Student: What is the target, and where does the antibody sit on it?

Tutor: It is Asb130 from Alphabaculovirus, possibly just one domain. The site is mostly helical, mixing exposed hydrophobic side chains with many lysines.

Student: Here is the target sequence: MFAFQYPVTGDYITVYFDMQNYYFYYNEIEKLLDSDSNRIKSSSKRRLVRKFKTAKFLLLADALLLLDCYTNTKPVKKFFKNSLLPVLRGYQKSYKKTL

And here is the starting antibody Fv: VH: QVHLVQSGAEVKKPGASVKVSCKASGYTFDDDDLHWVRQAPGQRLEWMGWISGLLEEIRYSQKFQDRVTITRDTSASTAYMELSSLRSEDTAVYYCALSIKDDDGDYTTIWGQGTMVTVSS VL: DIVMTQSPDSLAVSLGERATINCKSSQNLTLEPSGVNKLAWYQQKPGQPPKLLFYWASIRASGVPDRFSGSGSGTDFTLTISSLQAEDVAVYYCHQQFSTPRTFGGGTKVEIK

Backbone model:
Amino acid sequence: MFAFQYPVTGDYITVYFDMQNYYFYYNEIEKLLDSDSNRIKSSSKRRLVRKFKTAKFLLLADALLLLDCYTNTKPVKKFFKNSLLPVLRGYQKSYKKTL
Amino acid sequence: QVHLVQSGAEVKKPGASVKVSCKASGYTFDDDDLHWVRQAPGQRLEWMGWISGLLEEIRYSQKFQDRVTITRDTSASTAYMELSSLRSEDTAVYYCALSIKDDDGDYTTIWGQGTMVTVSS
Amino acid sequence: DIVMTQSPDSLAVSLGERATINCKSSQNLTLEPSGVNKLAWYQQKPGQPPKLLFYWASIRASGVPDRFSGSGSGTDFTLTISSLQAEDVAVYYCHQQFSTPRTFGGGTKVEIK
Repeated sequence: MFAFQYPVTGDYITVYFDMQNYYFYYNEIEKLLDSDSNRIKSSSKRRLVRKFKTAKFLLLADALLLLDCYTNTKPVKKFFKNSLLPVLRGYQKSYKKTL
Repeated sequence: QVHLVQSGAEVKKPGASVKVSCKASGYTFDDDDLHWVRQAPGQRLEWMGWISGLLEEIRYSQKFQDRVTITRDTSASTAYMELSSLRSEDTAVYYCALSIKDDDGDYTTIWGQGTMVTVSS
Repeated sequence: DIVMTQSPDSLAVSLGERATINCKSSQNLTLEPSGVNKLAWYQQKPGQPPKLLFYWASIRASGVPDRFSGSGSGTDFTLTISSLQAEDVAVYYCHQQFSTPRTFGGGTKVEIK
């Protein structure tokens, strides 16, 4: 399990690895988007976000789709690109080497 | 406003290589995806590959895997596609396309004007 | 590779009438559990690059007129123009974004009857 601190708010993102996939908690990602500038402007995207909330756990692809439902997500995407994703890629390479 | 400007038309002989450039103005590459797509005369669009800024990944269509190289120079806001061992079948218009999300969260794709590459003996 | 099949290949429609374009994929384009359909629609006019109309099958891209609508799920998708205008004469492509290579349909040419 990994924990990453979002520098803008100090909130944490927890990432779980089950030997194949990385998993995210919907509630932790949603909290990064809990700002007046982070809105959902499409009814179709609101319906999608409700499905993510019901699922509770998200694969990386779903987490990225969730970000694409909101406005003004550049800071969160930079956090993923610069802090979170490099660590996960490095761990995946190291894990595969020990197998 | 974002614009993609591609290098000019090229005429090549079989066996040569071509390198098409795609310069973004009003935009700096970061976490965005840039695609290369070609269209032979009268044919459908054909996806060649992409470079993902967010995932830091390059993927090629298997059809082009051993002949295509996609690169980008972030400091110059320019992407490149190089296709080697050209054949007459490679005669097409080559497009770059940038997938971006605007401030309202609406996704869009910006296309370059296209680069005609003609391969003839 | 995922094969994308469009029908019809060409379509002639009177001004103000409905145009309907179908697209079928050889594989399910729905991401689970999200339910997102990784299908886009493009409009291409002669001598121009394509223009994005819809992504995720039904989400309208910026600047696309309300007369256009995208629908469908799984393997069956539809682009509809509720009231054809002169400027809608183009070739329309569906494009799957589910897996690489990201393949396009063969296109549907829409003309005024």

Tutor: Numbering is sequential along each chain. H: and L: mark the antibody's heavy and light chains, and target residues have no prefix. Every structure and binding verdict here comes from prediction, not measurement.

Student: Is L:P33L, in CDR-L1, harmful or helpful to the complex?

Tutor: Harmful, as predicted. The proline only grazes D62, while leucine packs against Y23, L58 and L59. However, L:Y55 loses its hold on K45 and H:D31 its packing on K74, which may outweigh the gain.

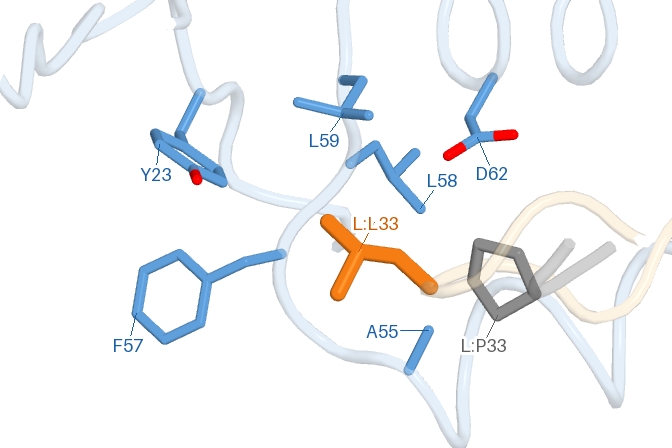
L:P33L near Y23, L58, L59 and D62, with the old side chain gray, the new one orange and target residues blue. These views use one predicted model apiece and draw its polar contacts as dashes; a bond that most other predictions lack is treated as absent in the text.

Student: My colleague thinks H:L54F, in CDR-H2, binds more poorly than the current lead. Is that true?

Tutor: Yes, predicted binding is far poorer. The leucine rests against L64, K81 and L85. With phenylalanine, this mutant has no reliable pose, so contacts cannot explain the drop.

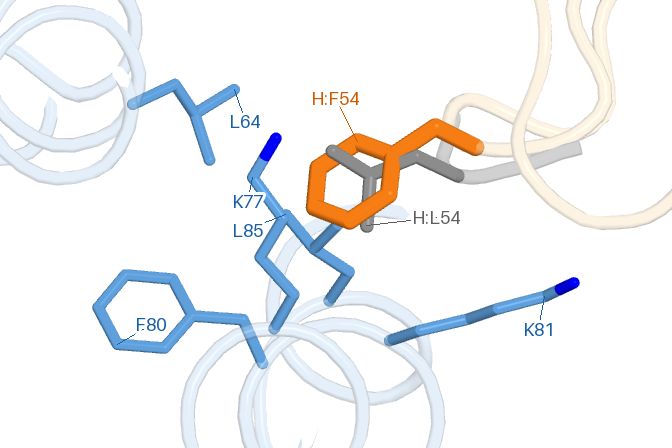
H:L54F among L64, K77, F80, K81 and L85.

Student: Describe the change in predicted affinity from H:L54Y, H:E56R and H:G105W together.

Tutor: It falls sharply, and no dependable complex emerges. Arginine would turn the H:E56 salt bridge with R89 into repulsion, and tryptophan might crowd the backbone hydrogen bond from H:G105 to K45. No single replacement can be blamed.

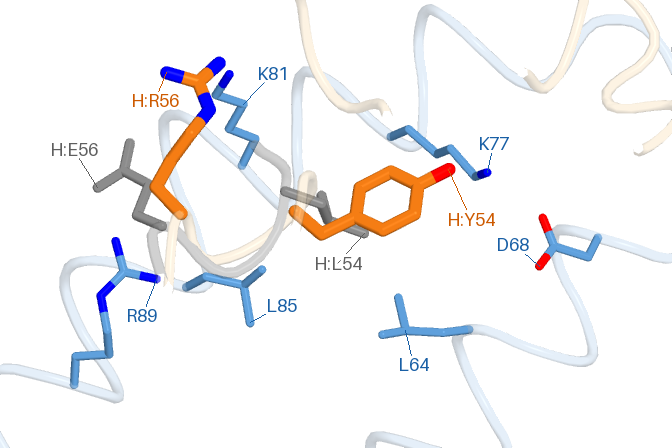
H:L54Y and H:E56R laid onto the earlier pose, near L64, K81, L85 and R89.

Student: After L:E32G, L:P33L and L:S34N, does the antibody attach better?

Tutor: Yes, it is predicted to, and this mutant becomes the current lead. L:L33 packs on L59 and makes a backbone hydrogen bond to D62. L:N34 keeps the serine's contact with F52 and adds a backbone hydrogen bond to K51, while L:L31 reaches A61. Glycine removes a negative charge near D62 and may let the loop resettle. Since L:P33L alone hurts, the credit belongs to the combination.

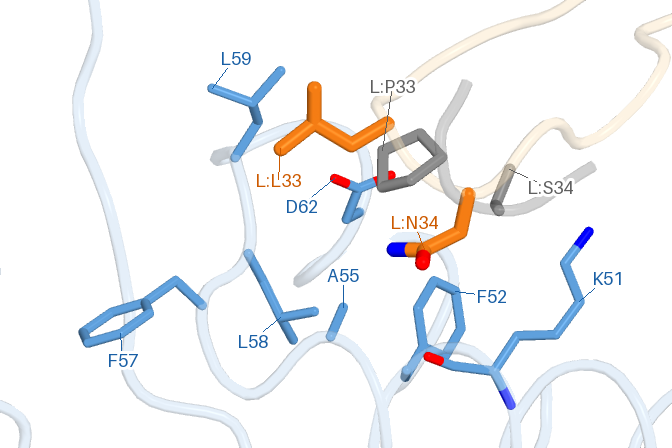
L:S34N and L:P33L beside K51, F52, L59 and D62.

Student: Does H:K101G, in CDR-H3, help or harm?

Tutor: It is predicted to do great harm, leaving no trustworthy pose. The lysine hydrogen-bonds to T73 and the backbones of L67 and Y70. Glycine cannot supply those bonds, which apparently matter more than any repulsion from nearby K77.

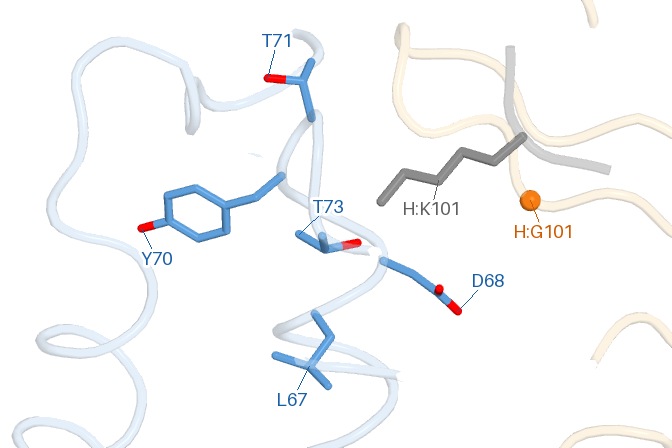
H:K101G near L67, D68, Y70 and T73.

Student: Is my colleague right that H:D32R, in CDR-H1, weakens binding?

Tutor: Yes, according to the prediction. The aspartate lies at the fringe of K74. With arginine the antibody docks differently, and the new side chain just brushes D68. Positive charge probably suits this lysine-rich area poorly.

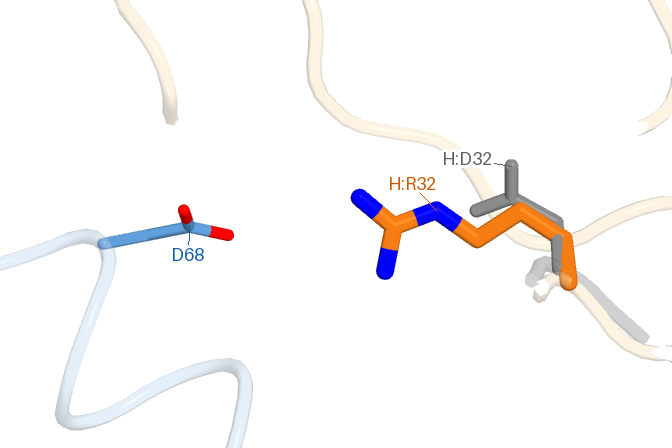
H:D32R near D68, with the old binder laid onto the new pose.

Student: What happens to predicted affinity with H:G53L?

Tutor: It falls. The glycine's backbone hydrogen bond to K81 disappears, and leucine finds no lasting contact. H:L54 also leaves L64 and L85, and H:L55 loses its backbone bond to R89. A side chain here seems to dislodge the loop.

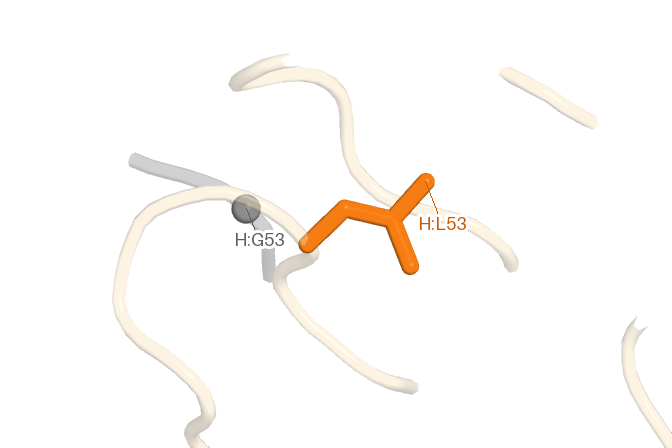
H:G53L, with the old binder laid onto the new pose and no target residue close enough to draw.

Student: Does L:G32H make the antibody attach better?

Tutor: No, it is expected to attach far less well, with no convincing pose. The glycine hardly meets D62, so its contacts offer little explanation. Perhaps the remodelled loop accommodates a ring poorly.

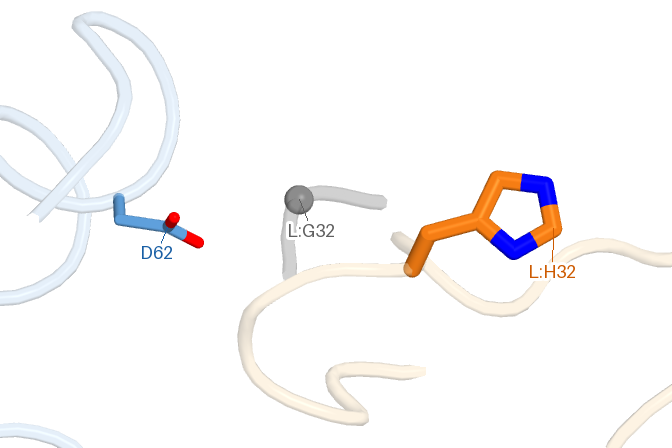
L:G32H laid onto the earlier pose, beside D62.

Student: Is H:D32S helpful or harmful?

Tutor: Harmful, in the model. Serine makes no stable contact, and both the H:D31 salt bridge to K74 and the H:L55 backbone bond to R89 vanish. Together with the arginine result, this suggests the aspartate helps position the loops despite its marginal contact.

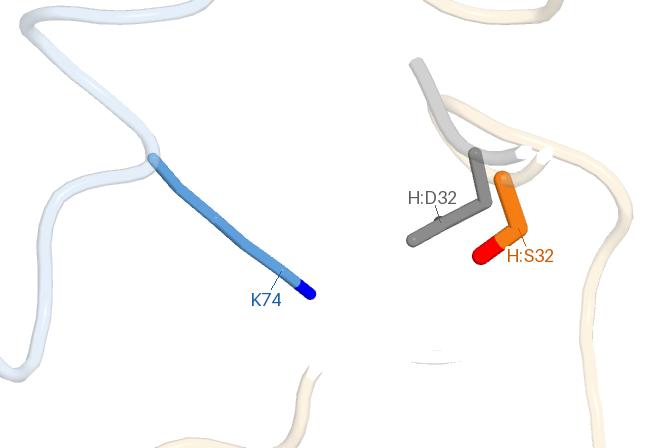
H:D32S near K74.

Student: My colleague expects poorer binding from H:Y27Q. Do you agree?

Tutor: Yes, predicted binding is poorer. Neither residue consistently touches the target, but H:D30 loses a salt bridge to K74 while H:D31 gains one to K81. The tyrosine may support the shape of CDR-H1.

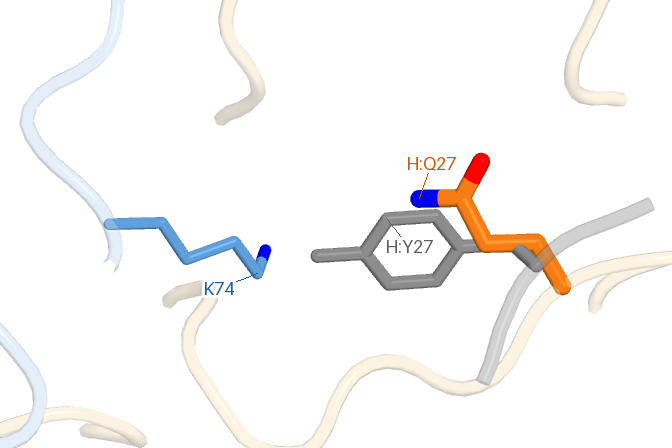
H:Y27Q with target residue K74.

Student: How does predicted affinity respond to H:L54F in the current lead?

Tutor: It rises, and this mutant takes over as the current lead. Phenylalanine keeps the packing on L64, K81 and L85 and adds K77, plausibly because lysine's long carbon chain offers the ring a nonpolar surface. H:D31 trades its K74 salt bridge for bridges to K78 and K81.

The same replacement is very damaging in the starting design, which differs only by the three CDR-L1 replacements. Those may settle the antibody into a pose that accepts the ring.

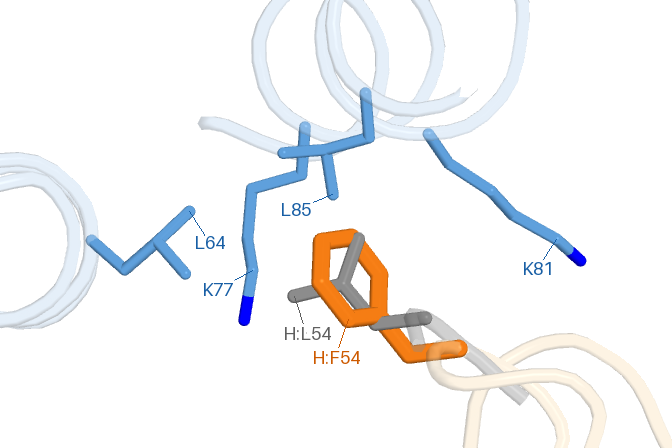
H:L54F against L64, K77, K81 and L85.

Student: Does the antibody attach better after H:L55T?

Tutor: No, less well, by prediction. Threonine packs against R89, which the leucine only skims, and H:F54 reaches F80. But the H:D31 salt bridge to K78 and the L:G35 backbone bond to D62 are lost, perhaps costing more than the packing returns.

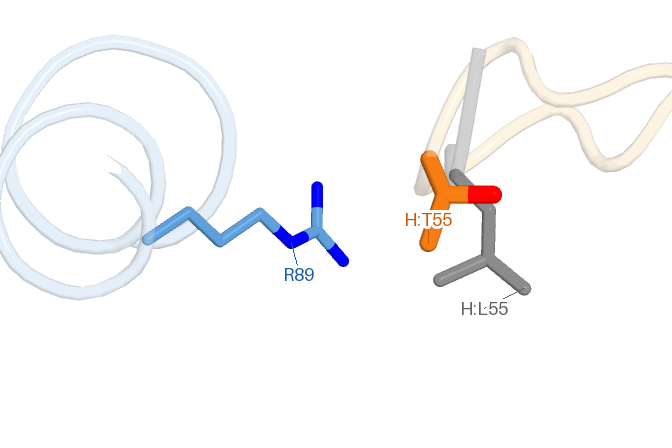
H:L55T beside R89.

Student: Are H:G53E, H:F54R and L:G32D together harmful or helpful?

Tutor: Very harmful, as modelled, with no credible pose. Arginine would exchange the ring's packing for positive charge between K77 and K81. Both glycines also gain acidic side chains, with L:D32 near the acidic D62. Any of these could contribute.

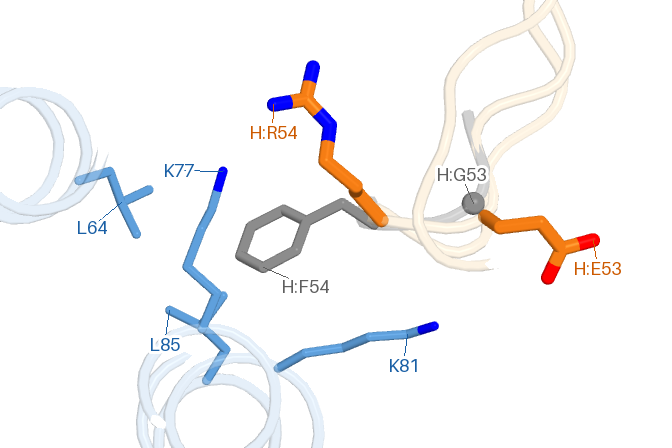
H:F54R and H:G53E laid onto the earlier pose, near L64, K77, K81 and L85.

Student: My colleague suspects that combining H:G53N, L:G32D and L:L33D weakens binding. Does it?

Tutor: Yes, greatly, in the prediction, and the docking is unresolved. Two aspartates would approach D62, the leucine that packs on L59 is gone, and asparagine may disturb the backbone bond to K81. Their separate effects are unknown.

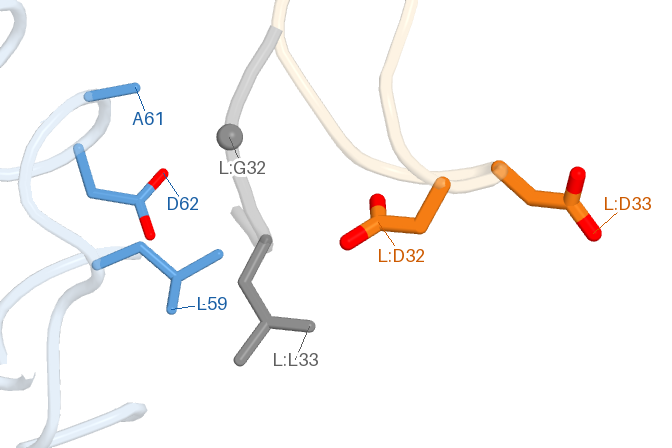
L:G32D and L:L33D laid onto the earlier pose, near L59, A61 and D62.

Student: Describe what L:K38M, in CDR-L1, does to predicted affinity.

Tutor: It rises, so the replacement is kept. The lysine has no persistent contact, whereas methionine packs on L65. An uncharged, flexible side chain probably suits that hydrophobic patch, even though L:G35 loses its backbone bond to D62.

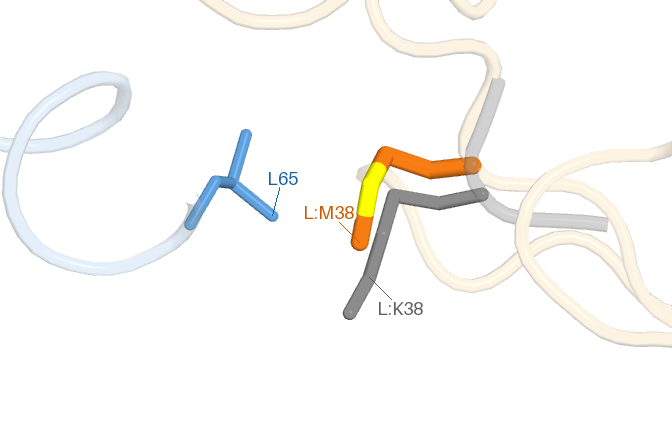
L:K38M beside L65.

Student: Which design is best overall?

Tutor: That mutant, which carries H:L54F, L:E32G, L:P33L, L:S34N and L:K38M. It is predicted to bind far better than the start, with a confidently modelled interface.

Its sequence is: VH: QVHLVQSGAEVKKPGASVKVSCKASGYTFDDDDLHWVRQAPGQRLEWMGWISGFLEEIRYSQKFQDRVTITRDTSASTAYMELSSLRSEDTAVYYCALSIKDDDGDYTTIWGQGTMVTVSS VL: DIVMTQSPDSLAVSLGERATINCKSSQNLTLGLNGVNMLAWYQQKPGQPPKLLFYWASIRASGVPDRFSGSGSGTDFTLTISSLQAEDVAVYYCHQQFSTPRTFGGGTKVEIK

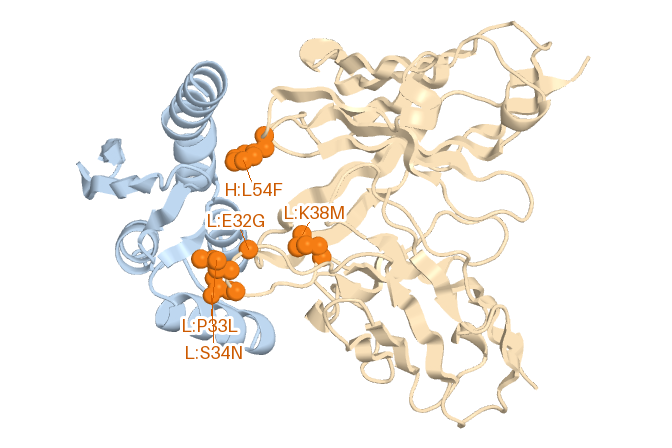
The whole final complex, with the target pale blue, the binder pale orange and side chains that differ from the start as orange spheres.

Student: So what does this target want from a binder?

Tutor: The predictions favor hydrophobic side chains over its leucines: L:L33 on L59, and L:V36, L:M38 and L:W56 around L48 and L65. H:F54 suits L64 and L85, but is favored only alongside the remodelled CDR-L1, where L:N34 bonds to K51 and D62.

They also favor acids facing its lysines, with H:D30 and H:D31 toward K74, K78 and K81, and H:D104 toward K41. H:K101 supplies hydrogen bonds to L67, Y70 and T73.

They disfavor enlarging H:G53 or L:G32, and replacing H:Y27, H:D32 or H:L55, however little those three touch the target. Adding like charges near D62 or the lysines also looks risky, though that evidence comes mostly from combined replacements.